The target is 4a-hydroxytetrahydrobiopterin dehydratase from Sessilibacter corallicola.

Target sequence: MSQYSQMNERDIDQELSRLIGWIKIESEGIAKLEKVFSYRDYQQAVQSAQRVADLADEHNHHPLLIIEWGKLTVQWWTHSANGLSETDFNLARATDDLLFVPQ

Starting nanobody, numbered sequentially along the chain: QVQLQESGGGLVQAGGSLRLSCAASGQTLSNYIVGWFRQAPGKEREFVALILGSRGSAYYADSVQGRFTISRDNAETTVYLQMNSLKPEDTAVYYCAAKRWGSTGRLADADYWGQGTQVTVSS

In silico complex, binder last:
């Protein structure tokens, strides 16, 4: 199965249970992973967003990033799958690794 | 499974340089996030640097930003930490760690760690 193929709901629920702080949302019928990260100020949120952007370029798979004062929202999904693929879960875990690192 | 071995530590005067190596055996590091951590006596282990994937994006702790550079060889079996402008505060045992990208857990809790190499910076 392609790592970009749409996952069924049972597999999504199983993988989601192994993540901390990520939730499944649906936007216009499309399932996405979302996590909100909190920071002391706007510049820390911007720096964290840049790290996620670099991760996205490394894997040629790009999230929605929403930067607000003290807050970064990250959403992963796979456009070609109209929903979630294994790649989205892999990148959610990698996002956690990357943003664990102090700034 | 991968096994990691650090080398390149030693005694150096403040302002000097050292280059640490983290050699992998068993597998290449191409599918791993690889990082350096350090632990000074009486302190908790702290993050130093990490390197992503084949494109080589690198991230550093604030305390070493601009002085240390993490890199990897083309064969992706060795990760380096070039340490310039060393300070006494950099004295510690340096460890490399590897975690397969996308796997469960954090890099700080990775299953693969080296044995460590001592770096001592005298004033």
């Amino acid at each position: 199965m392609s790592q970009y193929s749409q996952m069924n709901e049972r597999d999504i629920d199983q993988e989601l249970s192994r993540l901390i702080g990520w939730i499944k949302i649906e936007s216009e019928g499309i399932a996405k992973l979302e996590k909100v990260f909190s920071y002391r100020d706007y510049q820390q949120a911007v720096q964290s967003a840049q790290r996620v952007a670099d991760l996205a370029d490394e894997h040629n798979h790009h999230p929605l990033l929403i930067i607000e004062w003290g807050k970064l929202t990250v959403q992963w999904w796979t456009h070609s799958a109209n929903g979630l693929s294994e790649t989205d879960f892999n990148l959610a875990r990698a996002t956690d690794d990357l943003l664990f690192v102090p700034q | 499974q991968v096994q990691l071995q650090e080398s390149g530590g030693g005694l150096v005067q403040a302002g000097g340089s050292l280059r640490l190596s983290c050699a992998a055996s068993g597998q290449t590091l191409s599918n791993y996030i690889v990082g350096w951590f350090r632990q000074a006596p009486g302190k908790e282990r702290e993050f130093v640097a990490l390197i992503l994937g084949s494109r080589g994006s690198a991230y550093y702790a604030d305390s070493v930003q601009g002085r240390f550079t993490i890199s990897r060889d083309n064969a992706e079996t060795t990760v380096y930490l070039q340490m310039n402008s060393l300070k006494p505060e950099d004295t510690a045992v340096y460890y490399c760690a590897a975690k397969r990208w996308g796997s469960t857990g954090r890099l700080a809790d990775a299953d693969y760690w080296g044995q460590g190499t001592q770096v001592t910076v005298s004033s």

All structures and binding outcomes here are computed predictions, untested by experiment.

Round 1. If the binder is given Ser57Lys + Trp101Gln, it will likely bind worse than the starting template. In the template, Trp101 of CDR3 rests against target His59, Asn90 and Leu91, while Ser57 of CDR2 only grazes target Asp54. The variant cannot be placed reliably. Trading a broad ring for a polar amide may cost packing, but the two substitutions cannot be separated.

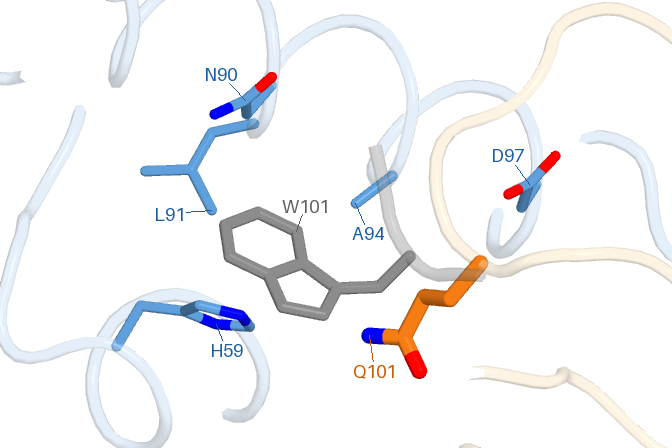
Trp101Gln near target His59, Asn90 and Leu91, with the old side chain in gray, the new one in orange and target residues in blue. These views use one predicted model apiece and draw its polar contacts as dashes; the text goes by what most predictions agree on, which may be fewer bonds.

Round 2. The model estimates that Tyr59Val + Ser103Asp diminishes binding, and it finds no dependable pose. Tyr59 in CDR2 lies against target Arg51, Asp54 and Leu98 and hydrogen-bonds to Asp54, whereas Ser103 in CDR3 just brushes target Arg93. Valine has neither the reach nor the hydroxyl of tyrosine, which may explain the loss.

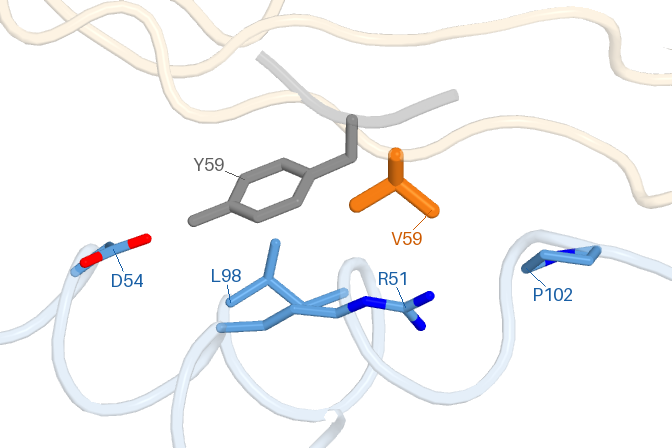
Tyr59Val with target Arg51, Asp54, Leu98 and Pro102.

Round 3. Per the model, Gly53Asn + Ser54Asp probably impairs recognition of the target. Both CDR2 positions face target Glu58, with Gly53 at the edge of contact and Ser54 making a backbone hydrogen bond. The variant's placement is uncertain. An aspartate could be repelled by the glutamate, and asparagine could strain a turn suited to glycine.

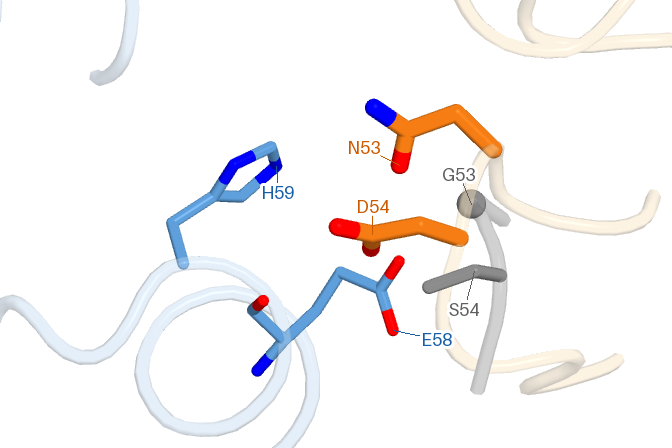
Gly53Asn + Ser54Asp overlaid on the template pose, with target Glu58 and His59.

Round 4. Compared with the template, the binder carrying Leu52Gly + Leu107Gly shows a predicted loss of affinity. Leu52 in CDR2 covers target Leu55 and Leu98, and Leu107 in CDR3 makes a backbone hydrogen bond to target Asp97. No well-defined complex emerges. Two glycines plausibly remove hydrophobic surface and loosen both loops.

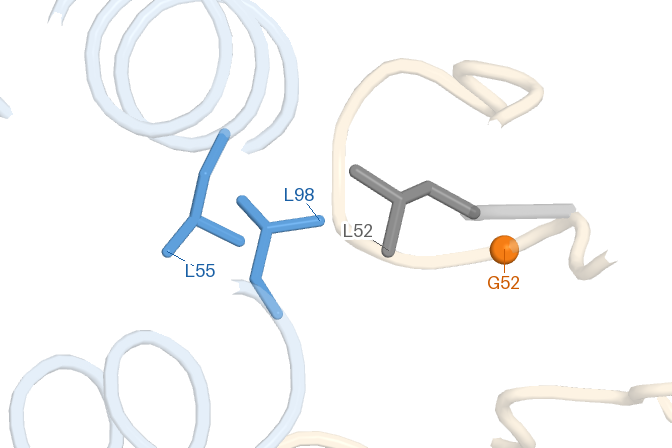
Leu52Gly overlaid on the template pose, with target Leu55 and Leu98.

Round 5. Trp101Ser + Thr104Arg leaves the nanobody a weaker predicted binder, with no settled pose. Serine is too small to replace the packing of Trp101 on target His59, Asn90 and Leu91. Thr104 in CDR3 sits just within reach of target Arg18 and Arg93, where another arginine might meet charge repulsion. Either effect could contribute.

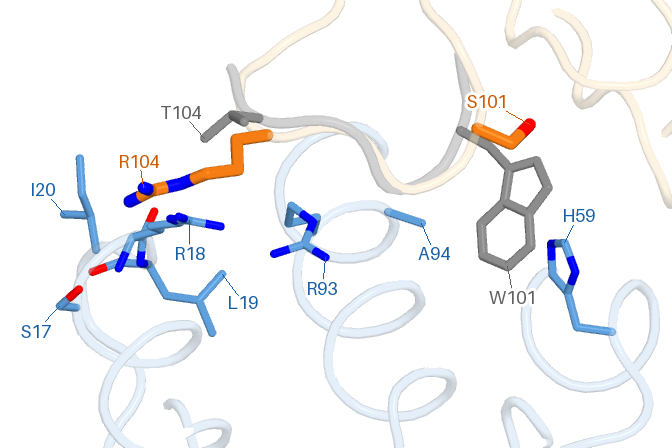
Trp101Ser + Thr104Arg overlaid on the template pose, with target Arg18, His59, Arg93 and Ala94.

Round 6. With Ile33Ala, the binder will likely bind the target worse. Ile33 in CDR1 leans on target Asp97, and the alanine variant has no trustworthy pose. Because this is a single substitution, it suggests that the isoleucine side chain matters, either through that contact or by supporting the neighboring loops.

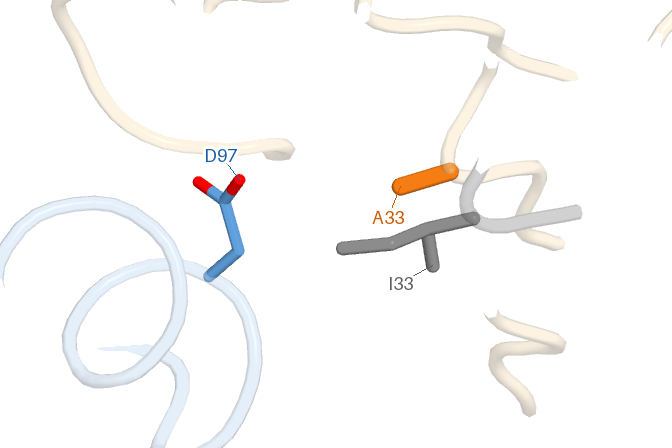
Ile33Ala with target Asp97.

Round 7. The model estimates that Arg55Tyr + Ser103Asp reduces binding. Arg55 in CDR2 lies along target Asp57 and Glu58, hydrogen-bonding to the backbone of the first and through backbone to the second. Ser103 has only its marginal contact with target Arg93. The variant's pose is unresolved, but losing a positive charge beside two acidic residues is a plausible cost.

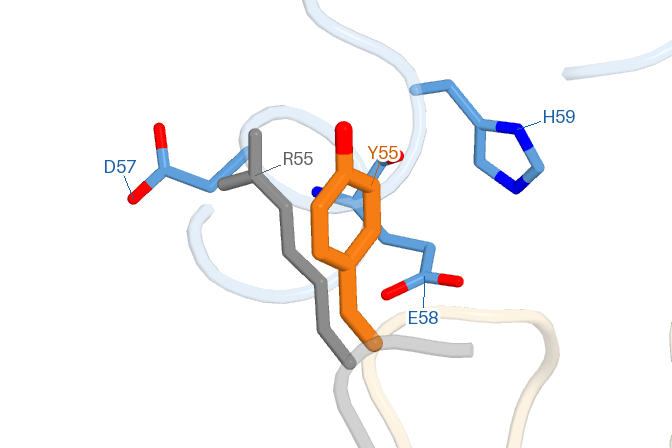
Arg55Tyr overlaid on the template pose, with target Asp57, Glu58 and His59.

Round 8. Per the model, Arg55Phe + Thr104Ser probably weakens recognition, again without a reliable pose. Phenylalanine offers target Asp57 and Glu58 neither charge nor side-chain hydrogen bonds, and serine shortens a residue that scarcely reaches target Arg18 and Arg93. The two aromatic replacements suggest that this acidic patch prefers arginine, although neither is tested alone.

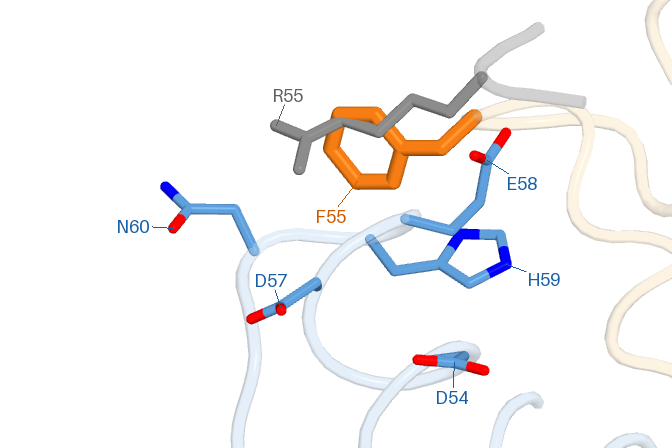
Arg55Phe overlaid on the template pose, with target Asp54, Asp57 and Glu58.

Round 9. Relative to the template, the binder carrying Arg100Ile + Thr104Tyr shows a large gain in predicted affinity. Position 100 in CDR3 makes no consistent target contact before or after. Tyr104, however, reaches well beyond the threonine, hydrogen-bonding to target Glu15 and Arg18 and packing against both and Arg93. The contact between binder Ile33 and target Asp97 drops out. A ring with a polar tip suits these long, charged side chains and probably explains the gain, though Ile100 could help indirectly. Both substitutions enter the template.

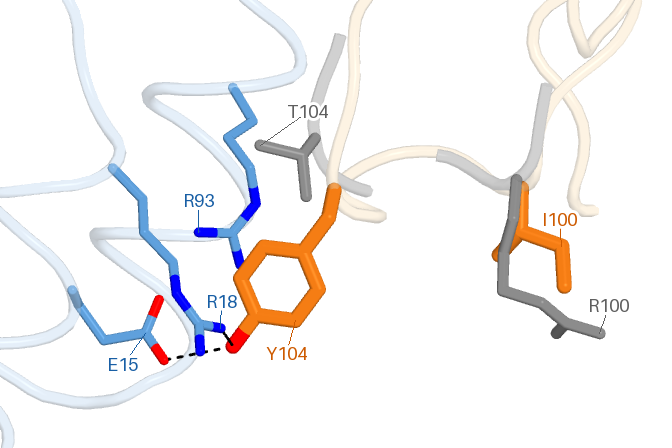
Arg100Ile + Thr104Tyr with target Glu15, Arg18 and Arg93.

Round 10. Lys99Tyr + Ser103Gln leaves the nanobody a far weaker predicted binder than the new template. Lys99 in CDR3 packs against target Asp97 and forms a salt bridge with it, while Ser103 merely skims target Arg93. The variant has no credible placement. Tyrosine cannot supply the ion pair, making it the likelier cause, although glutamine's share is unknown.

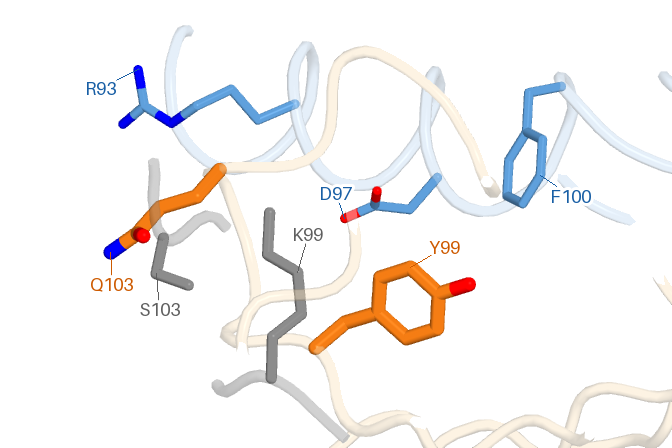
Lys99Tyr + Ser103Gln overlaid on the template pose, with target Arg93, Asp97 and Phe100.

Round 11. If the binder is given Leu52Tyr + Gly53Lys, it will likely bind much worse. In the current template, Leu52 touches target Asp54, Leu55 and Leu98, and Gly53 lies near target Glu58. The variant's pose is uncertain. A hydroxyl may be unwelcome beside the leucines, or the loop may need glycine, which is also replaced in round 3.

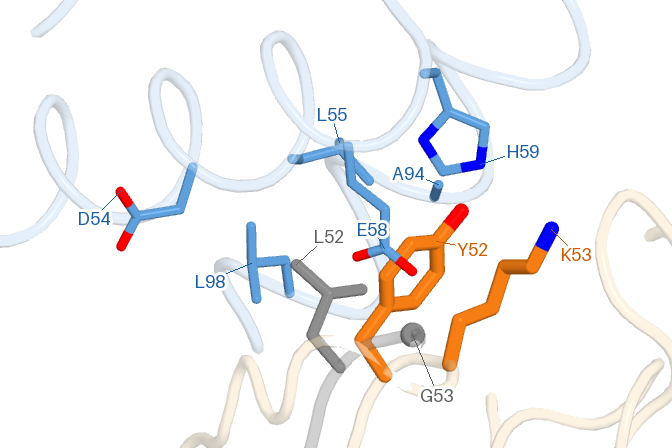
Leu52Tyr + Gly53Lys with target Asp54, Leu55, Glu58 and Leu98.

Round 12. The model estimates that Leu52Trp + Ser57Arg boosts binding. Trp52 keeps the contacts with target Asp54, Leu55 and Leu98 and extends to Glu58, so bulk alone is unlikely to explain round 11. Ser57 now packs on target Asp54 in the template, and Arg57 adds a salt bridge to it. In exchange, binder Arg55 loses its packing and backbone hydrogen bond with target Glu58, and binder Tyr59 no longer rests on target Asp54. Wider hydrophobic coverage and the new charge pair may both help, and both substitutions are carried forward.

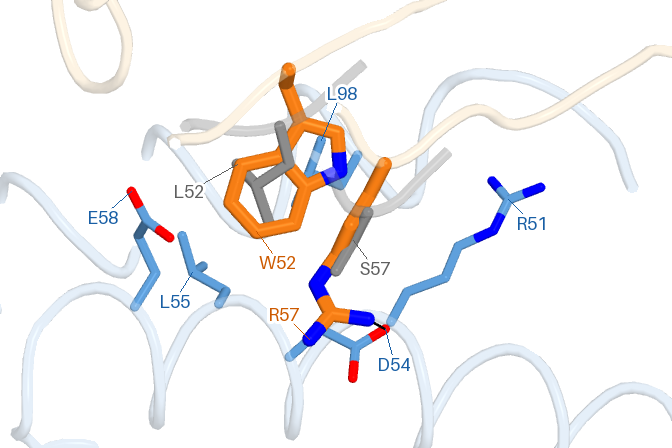
Leu52Trp + Ser57Arg with target Asp54, Leu55, Glu58 and Leu98.

Round 13. Per the model, Ile33Leu probably impairs recognition severely. Ile33 again contacts target Asp97 in this template, leucine does the same, and binder Asp62 gains a contact with target Gln103. These contacts do not explain the loss. Together with the alanine result, it hints that isoleucine's branched shape matters.

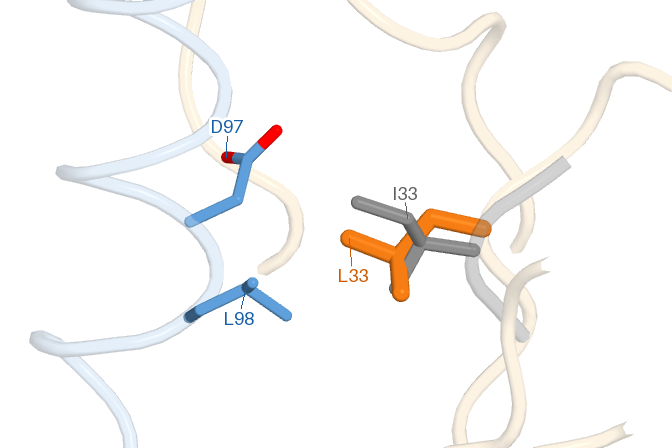
Ile33Leu with target Asp97 and Leu98.

Round 14. Compared with the template, the binder carrying Tyr59Pro + Trp101Phe shows a large loss of predicted affinity. Pro59 retains target Arg51 but gives up Leu98. Phe101 keeps target Ala94 and picks up Leu55, while losing His59, Asn90 and Leu91. Elsewhere, binder Arg57 gains packing on target Gln50 and a backbone hydrogen bond to target Asp54, and binder Asp62 forms a salt bridge with target Arg40. These additions apparently fail to offset the lost packing or a possible distortion of CDR2 by proline.

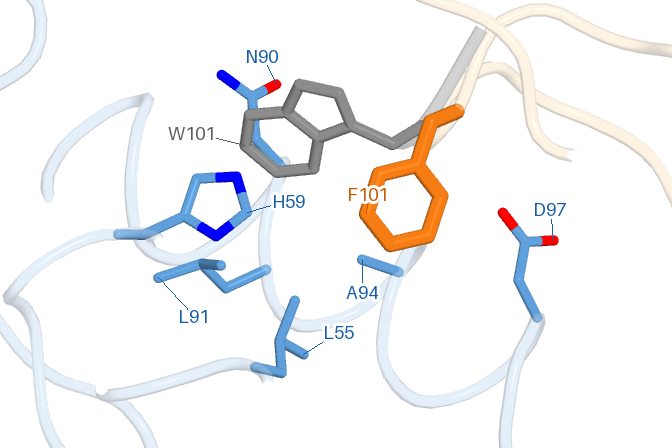
Trp101Phe with target Leu55, His59, Asn90, Leu91 and Ala94.

Round 15. Tyr59Asp + Gly102Ser leaves the nanobody a much weaker predicted binder, with no convincing pose. Aspartate cannot match the ring of Tyr59 against target Arg51 and Leu98, and it brings negative charge near target Asp54. Gly102 in CDR3 makes a backbone hydrogen bond to target Arg93, which an added side chain might disturb. The two effects are not distinguished.

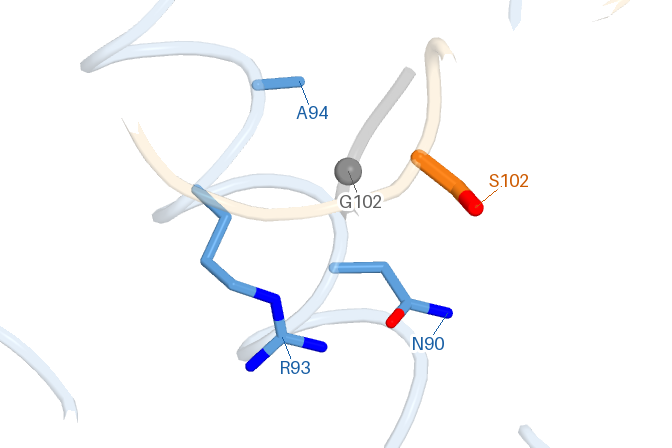
Gly102Ser overlaid on the template pose, with target Asn90, Arg93 and Ala94.

Round 16. With Trp101Leu, the binder will likely bind the target better. Tryptophan spans target His59, Asn90, Leu91 and Ala94, whereas leucine settles against Ala94, Asp97 and Leu98. Binder Gly102 also gains a backbone hydrogen bond to target Asp97. A compact hydrophobic side chain seems to let CDR3 sit more snugly on this helix, suggesting that fit counts for more than size here. Leu101 joins the template.

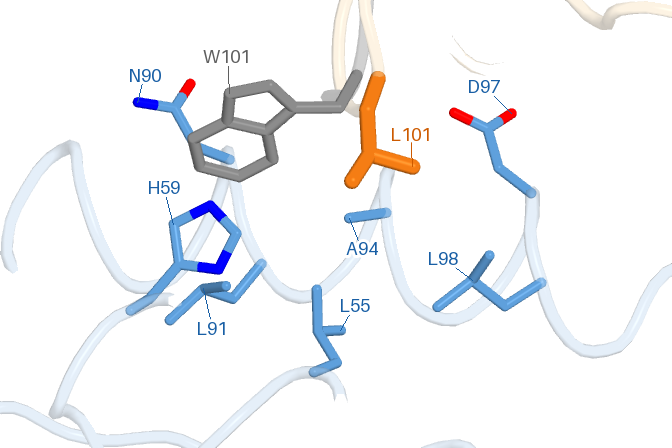
Trp101Leu with target His59, Asn90, Leu91, Ala94, Asp97 and Leu98.

Round 17. The model estimates that Gly105Asp diminishes binding. This CDR3 position only grazes target Asp97 with either residue, so the contacts offer no clear explanation. Repulsion between the aspartates and reduced backbone freedom are both possible.

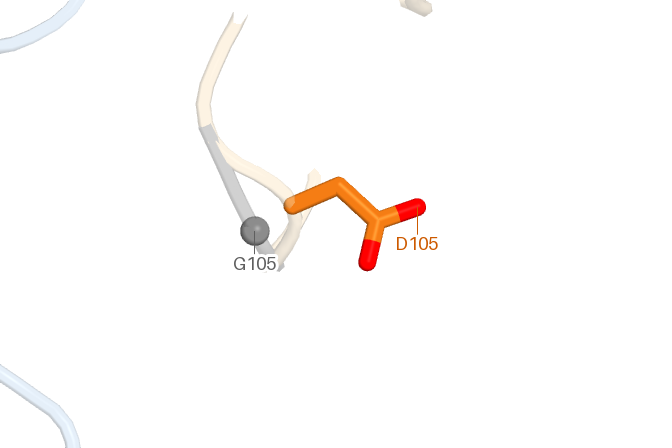
Gly105Asp, with no target residue close enough to be drawn.

Round 18. Per the model, Leu101Thr probably impairs recognition of the target. The packing of Leu101 on target Ala94, Asp97 and Leu98 gives way to faint contacts with Leu55 and Ala94. Threonine appears too short and polar to fill the site, consistent with the results for the pairs containing glutamine or serine here.

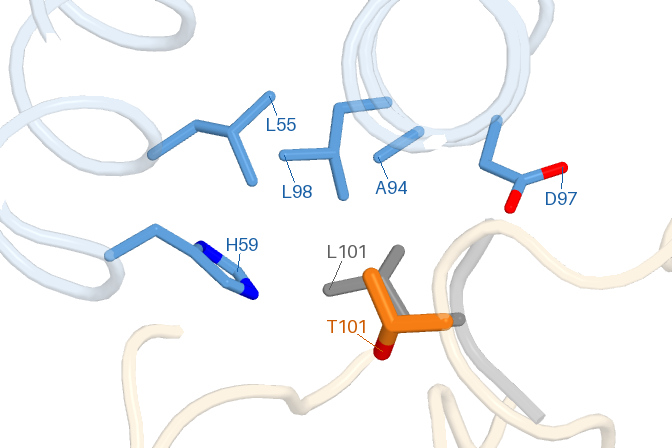
Leu101Thr with target Leu55, Ala94, Asp97 and Leu98.

The best design is the template from round 16, which carries Leu52Trp + Ser57Arg + Arg100Ile + Trp101Leu + Thr104Tyr. It is predicted to bind far better than the starting nanobody, and its interface is modelled with confidence.

Final sequence: QVQLQESGGGLVQAGGSLRLSCAASGQTLSNYIVGWFRQAPGKEREFVALIWGSRGRAYYADSVQGRFTISRDNAETTVYLQMNSLKPEDTAVYYCAAKILGSYGRLADADYWGQGTQVTVSS

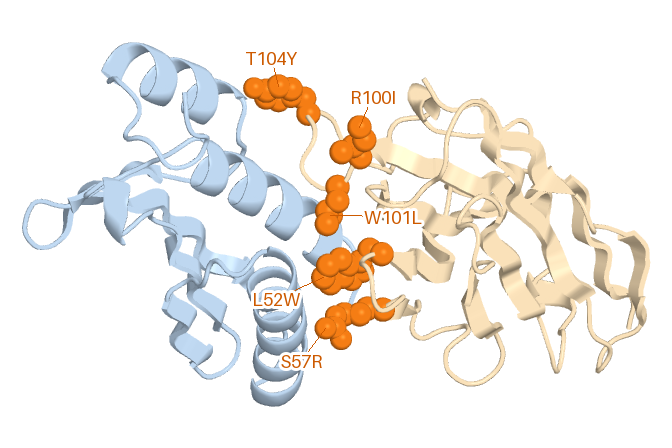
The final complex, with the target in pale blue, the binder in pale orange and side chains that differ from the start as orange spheres.

The predictions favor a binder that covers the target's helical patch of Leu55, Ala94 and Leu98 with well-fitted hydrophobic side chains, here Trp52 and Leu101, and surrounds it with polar contacts. Target Asp97 is central, receiving a salt bridge from binder Lys99, a backbone hydrogen bond from Gly102 and packing from Ile33 and Leu101. On one flank, tyrosine at binder position 104 suits target Glu15, Arg18 and Arg93. On the other, binder Ser54 hydrogen-bonds to target Glu58, Tyr59 rests on target Arg51, and Arg57 lies against target Asp54, though without a salt bridge in the final model. Binder Phe37, Phe47, Leu50 and Ala108 provide nonpolar cover for the target loop from Phe100 to Pro102.

The clearest changes to avoid, each modelled singly, are alanine or leucine at binder position 33, threonine at 101 and aspartate at 105. With less certainty, because the evidence comes from paired substitutions, the predictions also favor keeping binder Gly53, Ser54, Arg55, Tyr59, Lys99, Gly102 and Ser103, and keeping new negative charge away from the target's acidic residues.